A minibinder for a Spodoptera galectin

A methionine on a beta strand, its flexible, greasy side chain within reach of a binder's helices, was the most distinctive residue of this site. The target was a galectin from Spodoptera, possibly a single domain of the protein, and the binder was a helical miniprotein of 94 residues. Every structure and effect described here was computed, and none has been confirmed by experiment.

Target sequence: MTTVDTPVVPYTGIIPGGMYPGRIIKVKGGISPSANRFSTNFKCGGSDDNAFHFNPRFGDQCIIRNAYIHGSWGTREASGGMPLAVGGMFEIVFHCHHDCFQVSVNGKHFCDFPHRLPYHRITHLMVDGDIMIQQITFEGPKPPLEIAKFVASTAAV

Starting binder: RRRRRRRRERIRRQLQFYQFFIGMIDRLLAGGNRERARELVRQMERLLDRAARRRRRRRRRRRRERDSEDEDEEEEEIEEFARRYIRRVRRVLQ

Here is the predicted structure of the unmutated complex.
């Protein structure tokens, strides 16, 4: 388990050990009372690709999910409403599974986001917007090195 | 009554947000993490500046409404509390 305490927003950091099934990333913080939007972004190093853009929008009262692939945004997902409130505290949990990201907001399941890019390409977490971050936590047992190499070489096919 | 309860809750959340942010900065200062504290102070100031800009835009659209003026004053008072904190910390960190 690796913890980043009170990072400055905007935040960009390497995800320790990378992204794999069983990885859990928690972002805890507070939302500015005047916030318009914020985002968490699972970025692919060496490119402009954003494998998973998770974007609460208070003006629109929804959370947009999308991916930025080869210079363009894909089809946005906007279902599920808005479980977050301006001025409120939050905990968002991203749980990487083989076929999707499972996302919980304040302890309650919010959505599943099917992978649009191979998860092994994800190298960085980027968080921006009208929030403060109390803590980012990186959890979940990493698979054995040989299995990780096998999965990465297979996804390159 | 419902309107008063929602107004009180909004004020409480706004104050709570800045007090929590201040608490984080205070802990960094107590731990000797001066550069991190400066970074968070700048971040809090940026959020305050954004809040003021949004309020000015709302005020231009709604300046005929008396109830909106009361809410803006409460927001401004809480924001000034946070700005006074920033000024205090900057003096300490000079």
């Amino acid at each position: 388990m690796t913890t980043v305490d009170t990072p400055v927003v905007p935040y960009t950091g390497i995800i320790p050990g990378g992204m794999y099934p069983g990885r859990i990333i928690k972002v805890k913080g507070g939302i500015s009372p005047s916030a318009n939007r914020f985002s968490t972004n699972f970025k692919c190093g060496g490119s402009d690709d954003n494998a998973f853009h998770f974007n609460p929008r208070f003006g629109d009262q929804c959370i947009i999910r999308n991916a930025y692939i080869h210079g363009s945004w894909g089809t946005r997902e906007a279902s599920g409403g808005m479980p977050l409130a301006v001025g409120g505290m939050f905990e968002i949990v991203f749980h990487c599974h083989h076929d999707c990201f499972q996302v919980s907001v304040n302890g309650k399941h919010f959505c599943d986001f099917p992978h649009r890019l191979p998860y092994h390409r994800i190298t960085h977490l980027m968080v921006d917007g009208d929030i403060m971050i109390q803590q980012i936590t990186f959890e979940g047992p990493k698979p054995p090195l040989e299995i990780a190499k096998f999965v990465a070489s297979t996804a390159a096919v | 009554r419902r309107r008063r309860r929602r107004r009180r809750e909004r004020i409480r959340r706004q104050l709570q947000f800045y007090q929590f942010f201040i608490g984080m900065i205070d802990r960094l200062l107590a731990g000797g993490n001066r550069e991190r504290a400066r970074e968070l102070v700048r971040q809090m100031e940026r959020l305050l500046d954004r809040a003021a800009r949004r309020r000015r835009r709302r005020r231009r659209r709604r300046r005929r409404e008396r109830d909106s003026e009361d809410e803006d004053e409460e927001e401004e008072e809480i924001e000034e509390f946070a700005r006074r904190y920033i000024r205090r910390v900057r003096r300490v960190l000079q």

That methionine was the target's Met132. In the starting model, the binder's first helix laid Phe17, Phe20, Phe21 and Met24 against it. The second helix ran from the target's Thr6, Val8 and Val9 across to its Asp130 and Ser34. All swaps were made in the binder.

Trial 1. Phenylalanine 17 to leucine, phenylalanine 21 to arginine, glutamine 43 to arginine and arginine 46 to lysine were evaluated together, and the prediction was strongly unfavorable. Phe17 had covered the target from Gly30 to Pro33 and shared Met132 with Phe21, while Gln43 and Arg46 had hydrogen bonded to the target's backbone. The variant could not be placed reliably. Losing two rings and putting a charge beside a methionine was plausibly costly, but no single swap could be blamed.

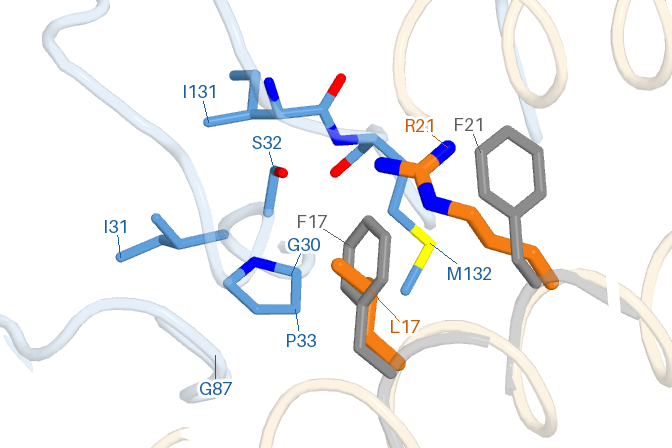
Phenylalanine 17 to leucine and phenylalanine 21 to arginine, overlaid on the earlier pose near target Gly30 to Pro33 and Met132, with old side chains gray, new ones orange and target residues blue. Only one of the repeated predictions is pictured each time, with dashes for its possible hydrogen bonds; the description keeps to bonds found in a majority of the models.

Trial 2. Relative to the starting design, arginine 36 to leucine seemed to favor complex formation in the model. On the second helix, the arginine had hydrogen bonded to the backbone of target Thr6; the leucine only grazed Asp5, Thr6 and Val8. Binder Phe21 gained target Gly30 and Met89, and Arg13 gained Ala85, although Met24, Leu40 and Arg46 each gave up a contact. Since the leucine itself did so little, I suspect the binder simply settled better without the long, charged side chain. The swap was carried forward.

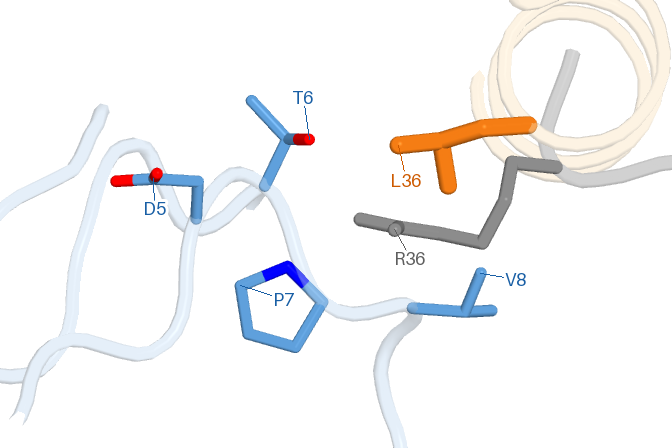
Arginine 36 to leucine beside target Asp5, Thr6, Pro7 and Val8.

Trial 3. What phenylalanine 17 to tyrosine and glutamate 39 to aspartate produced was much weaker predicted binding. Phe17 had sat among target Gly30 to Pro33, Gly87 and Met132, and Glu39 had rested on Val8. No dependable pose remained. The added hydroxyl may have suited that close packing poorly, or the shorter aspartate may have fallen short of the valine.

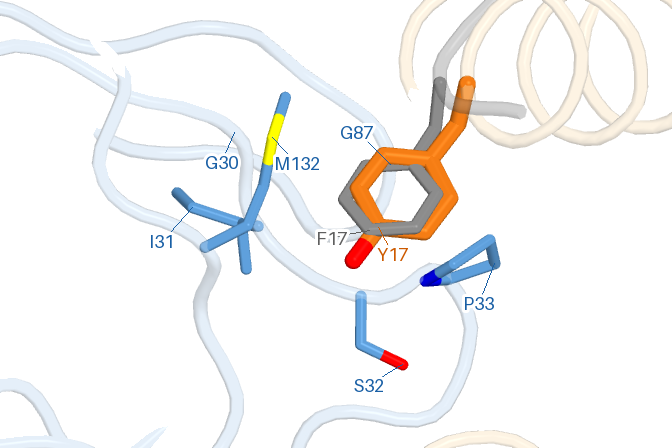
Phenylalanine 17 to tyrosine among target Gly30 to Pro33, Gly87 and Met132.

Trial 4. Introduced into the best design so far, phenylalanine 21 to leucine and leucine 40 to phenylalanine produced a large loss in computed binding. Phe21 had spanned target Gly29, Gly30, Met89 and Met132, whereas the leucine reached only Met132. The new ring at 40 kept Met132 and added Thr6, Pro7 and Val8, but binder Met44 came away from Met132 and Gln43 stopped packing on Val9. Moving the aromatic bulk from one helix to the other apparently spoiled the fit around the target's methionine.

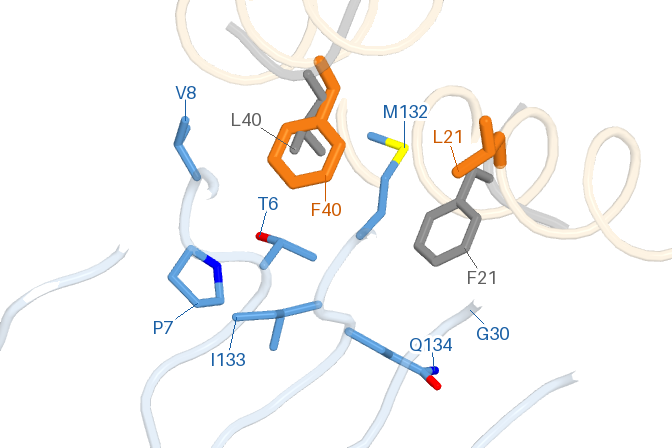
Leucine 40 to phenylalanine and phenylalanine 21 to leucine near target Thr6 to Val8, Gly30 and Met132.

Trial 5. My guess from the prediction was that leucine 40 to glutamine with leucine 47 to alanine weakened binding greatly. Both leucines had touched target Met132, and Leu47 had also lain against Ser32 and Asp130. The glutamine hydrogen bonded to the backbone of Thr6, the alanine merely brushed Ser32 and Ser34, and binder Gln43 lost its bond to Ile131. The new polar contact was probably poor compensation for the nonpolar cover removed.

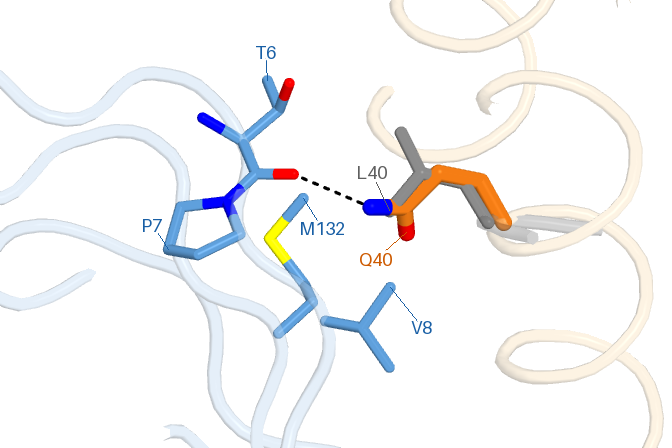
Leucine 40 to glutamine near target Thr6, Pro7, Val8 and Met132.

Trial 6. Phenylalanine 20 to tyrosine, leucine 36 to arginine, arginine 50 to lysine and alanine 51 to serine were assessed as a set, and the computed call was unfavorable. Tyr20 stayed on target Met89 and hydrogen bonded to Gln134, and Arg36 bonded to the backbone of Asp5. Lys50 preserved the salt bridge to Asp130, while position 51 remained at the fringe of Ser34. These contacts hardly explained a loss, though undoing the helpful swap of trial 2 was a reasonable suspect.

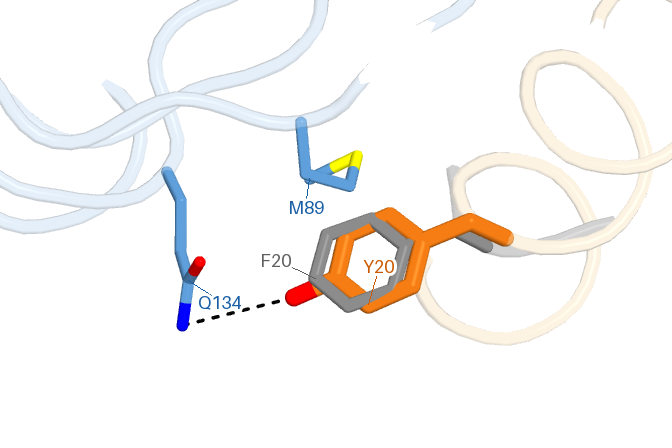
Phenylalanine 20 to tyrosine beside target Met89 and Gln134.

Trial 7. Against the best design so far, glutamine 43 to arginine with leucine 47 to arginine appeared in the model to disfavor the complex severely. Gln43 had fitted against target Val9 and Met132 while bonding to the backbone of Ile131, and Leu47 had packed one helical turn away. The variant had no trustworthy placement. Even with target Asp130 nearby, two bulky cations were probably too much for this partly nonpolar patch.

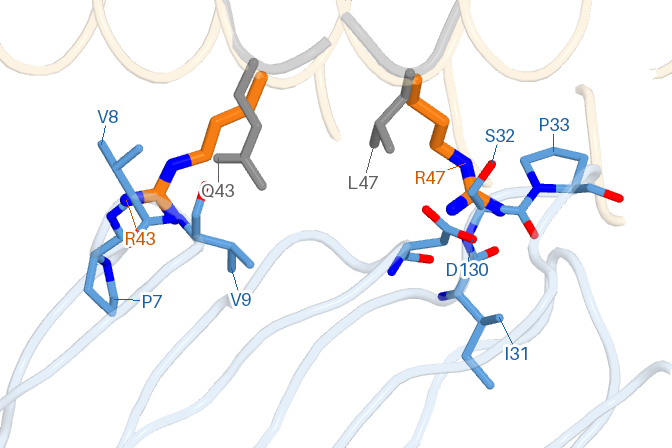
Glutamine 43 to arginine and leucine 47 to arginine, overlaid on the earlier pose near target Val9, Ser32 and Asp130.

Trial 8. Arginine 54 to glutamine gave essentially unaltered predicted binding. The arginine had hydrogen bonded to the backbone of target Ser34 and formed a salt bridge with Asp130. Glutamine kept the backbone bond and packed against the serine, so the charge at this position looked dispensable, perhaps because binder Arg50 already paired with Asp130. The swap was not adopted in this trial.

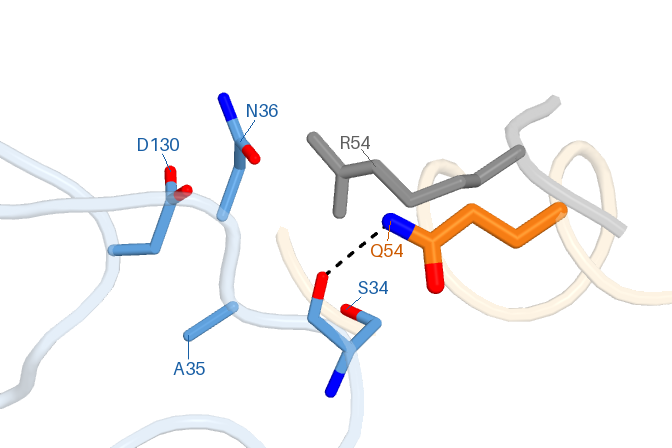
Arginine 54 to glutamine near target Ser34, Asn36 and Asp130.

Trial 9. Made together, arginine 13 to tyrosine, phenylalanine 17 to serine, glutamine 43 to leucine and arginine 50 to leucine brought a steep loss in modelled binding. Arg13 and Gln43 had bonded to the backbone at target Val86 and Ile131, Phe17 had supplied broad packing, and Arg50 had paired with Asp130. No reliable pose survived. With the chemistry changed on both helices at once, the damage could not be apportioned.

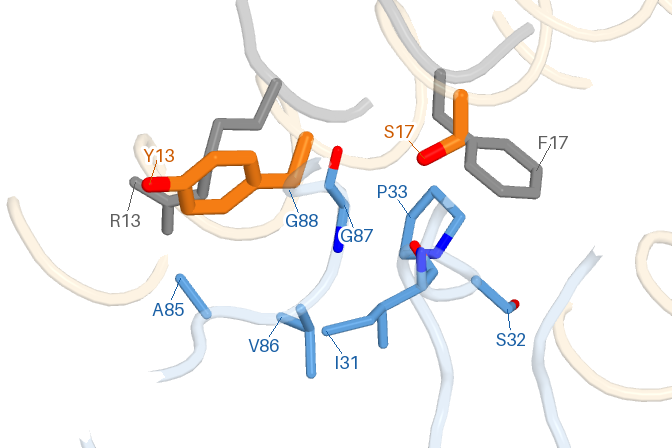
Phenylalanine 17 to serine and arginine 13 to tyrosine, overlaid on the earlier pose near target Ile31 to Pro33 and Ala85 to Gly88.

Trial 10. My reading of the prediction was that methionine 44 to valine weakened binding sharply. Both side chains packed against target Met132, so the contacts did not account for it. Valine is shorter, branches close to the backbone and is less comfortable in a helix, and it may have supported the second helix or its packing less well.

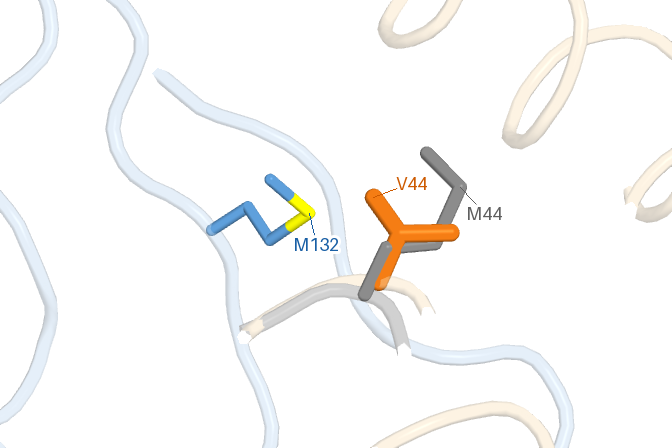
Methionine 44 to valine beside target Met132.

Trial 11. Phenylalanine 20 to threonine and glutamine 43 to lysine were evaluated as a pair, and the predicted verdict was favorable. Position 20 shifted from target Met89 and Gln134 to Met132 and Gln134. Lys43 gave up the glutamine's contacts with Ile131 and Met132, kept its packing on Val9, and hydrogen bonded to the backbone of Val9 and Gly129. A slender chain ending in an amine is well suited to reaching such carbonyls. Binder Met24 and Leu40 regained Met132 and Val8, respectively, while the contacts acquired in trial 2 by Arg13 and Phe21 lapsed. Neither swap could be credited alone, and both were carried forward.

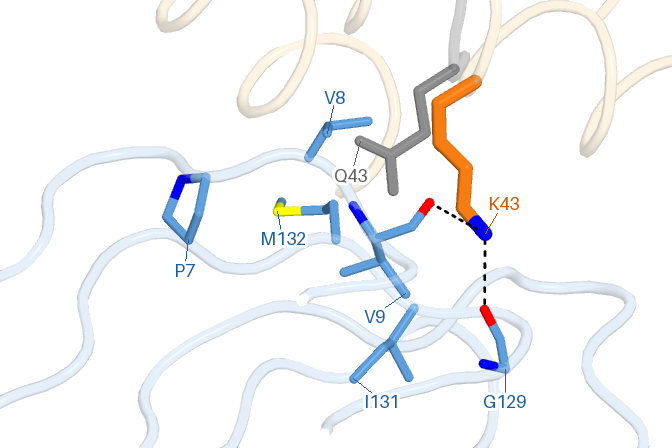
Glutamine 43 to lysine near target Val9, Gly129, Ile131 and Met132.

Trial 12. Compared with the best design so far, phenylalanine 17 to histidine was predicted to work heavily against complex formation. The phenylalanine had packed on target Gly30 to Pro33 and Met132. The histidine held no steady contact, and the binder took up a different pose. This swap isolated position 17, and suggested that a smaller, polar ring could not replace the phenyl group as an anchor.

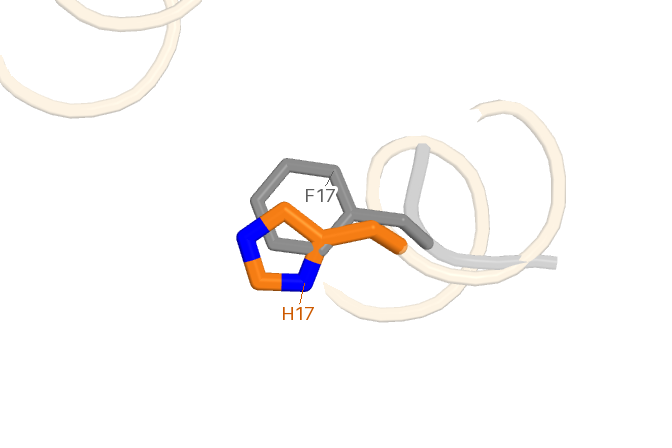
Phenylalanine 17 to histidine, with the old binder overlaid on the new pose and no target residue near enough to draw.

Trial 13. Phenylalanine 17 to tyrosine, leucine 40 to glutamate, arginine 46 to phenylalanine and arginine 54 to glutamine yielded far weaker computed binding. Tyr17 kept the phenylalanine's contacts, Glu40 stayed on target Val8, Phe46 lost a faint touch on Val9, and Gln54 bonded to the backbone of Ser34. Elsewhere, binder Phe21 and Met24 left Met132, and Arg13 lost its bond to Val86. The hydroxyl or the carboxylate against a valine may have unsettled the packing; Gln54, harmless in trial 8, was a less likely cause.

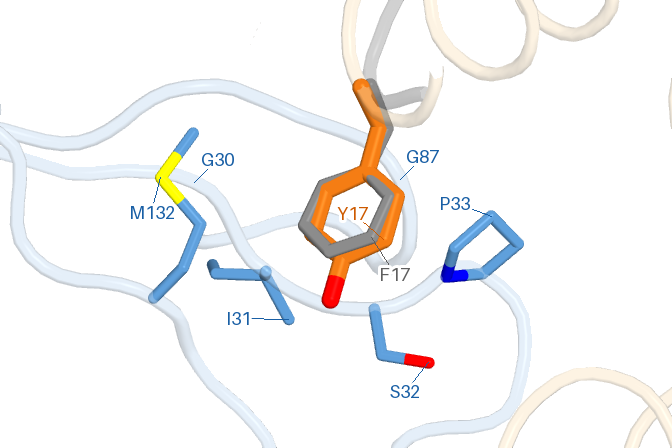
Phenylalanine 17 to tyrosine against target Gly30 to Pro33, Gly87 and Met132.

Trial 14. Added to the best design so far, glutamine 14 to alanine, glycine 31 to arginine, arginine 54 to glutamine and glutamate 75 to arginine produced a gain in predicted binding. Ala14 still packed on target Pro33, and binder position 31 stayed clear of the target. Gln54 added a backbone hydrogen bond to its packing on Ser34. On the third helix, where Glu75 had made no lasting contact, Arg75 reached the backbone of Pro33. Offering donors to this loop was a plausible source of the gain, although no swap was isolated. All four were carried forward.

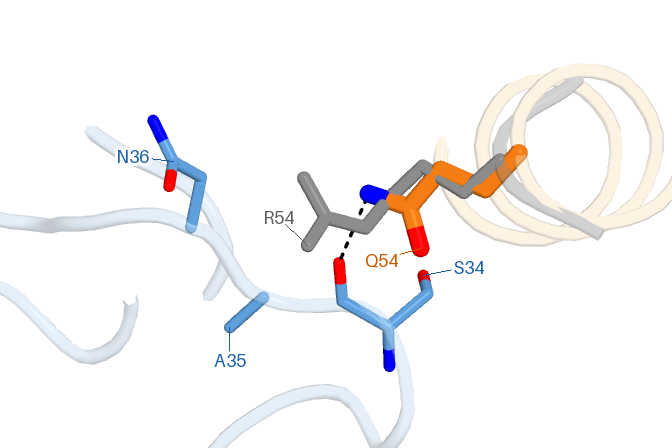
Arginine 54 to glutamine beside target Ser34, Ala35 and Asn36.

Trial 15. From the model, I judged that arginine 1 to serine, methionine 24 to leucine, lysine 43 to asparagine and arginine 50 to glutamine left binding about unchanged. Position 1 lay away from the target, and Leu24 kept target Thr6 but lost Met132 and Gln134. Asn43 retained the bond to Val9, lost that to Gly129, and packed on Val8 and Met132. Gln50 replaced the Asp130 salt bridge with a hydrogen bond. Binder Phe21 spread onto Gly29, Gly30 and Ile133, perhaps offsetting the losses. The swaps were not kept.

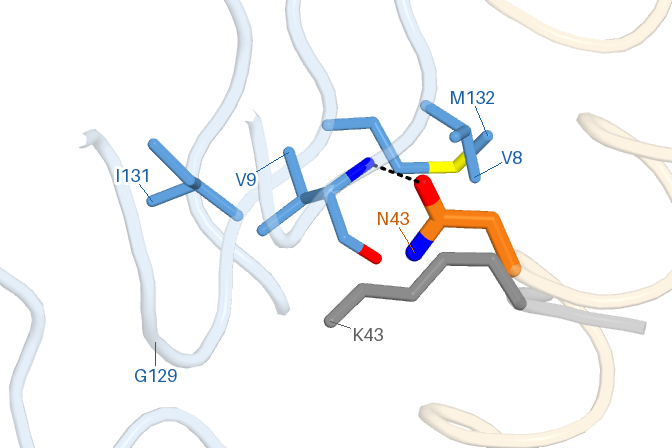
Lysine 43 to asparagine near target Val8, Val9, Gly129 and Met132.

Trial 16. Arginine 7 to leucine and glutamine 16 to glycine were tested together, and the computed effect was neutral. Position 7 had no steady contact in either form. Gln16 had packed on target Met89, which the glycine scarcely reached, so that contact apparently mattered little. Neither swap was kept.

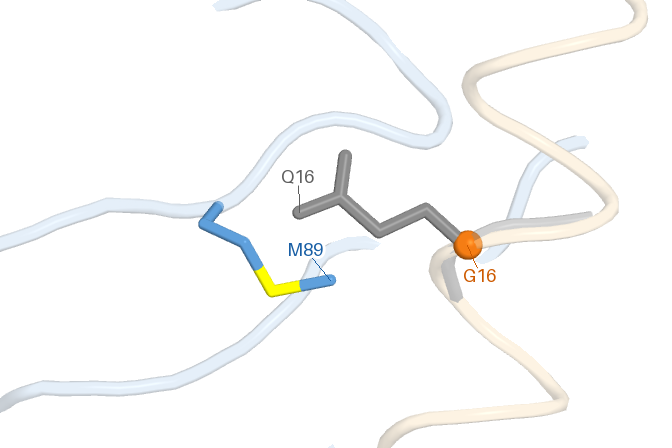
Glutamine 16 to glycine beside target Met89.

The best design overall came from trial 14. It carried Ala14, Thr20, Arg31, Leu36, Lys43, Gln54 and Arg75, had a confidently modelled interface, and was predicted to bind far better than the start.

Final binder: RRRRRRRRERIRRALQFYQTFIGMIDRLLARGNRELARELVRKMERLLDRAARQRRRRRRRRRRERDSEDEDEEREEIEEFARRYIRRVRRVLQ

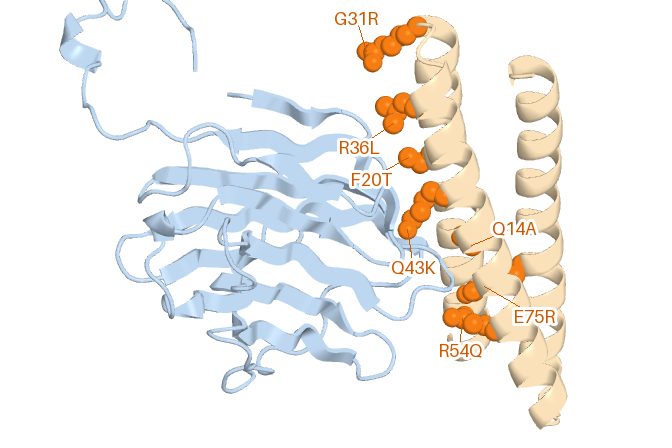
The final complex, with the target pale blue, the binder pale orange and side chains that differ from the start as orange spheres.

The predictions favored a nonpolar center on target Met132 and the stretch from Gly30 to Pro33. Phenylalanine at binder position 17 was the clearest requirement, since every variant replacing it fared much worse, though only histidine was tried alone. Methionine was clearly preferred to valine at 44. Phe21, Leu40 and Leu47 also looked worth preserving, on the evidence of combined swaps, while position 20 could be as small as threonine.

Around that center, the predictions favored hydrogen bond donors facing the target's backbone: binder Arg13 to Val86, Lys43 to Val9 and Gly129, Gln54 to Ser34, and Arg75 to Pro33. Asparagine at 43 and glutamine at 50 were tolerated in combination, so a salt bridge to target Asp130 seemed optional. The choices to avoid were arginine at 36, where leucine did better, and, less certainly, arginine or leucine at 43 and polar or charged side chains at 21, 40 and 47.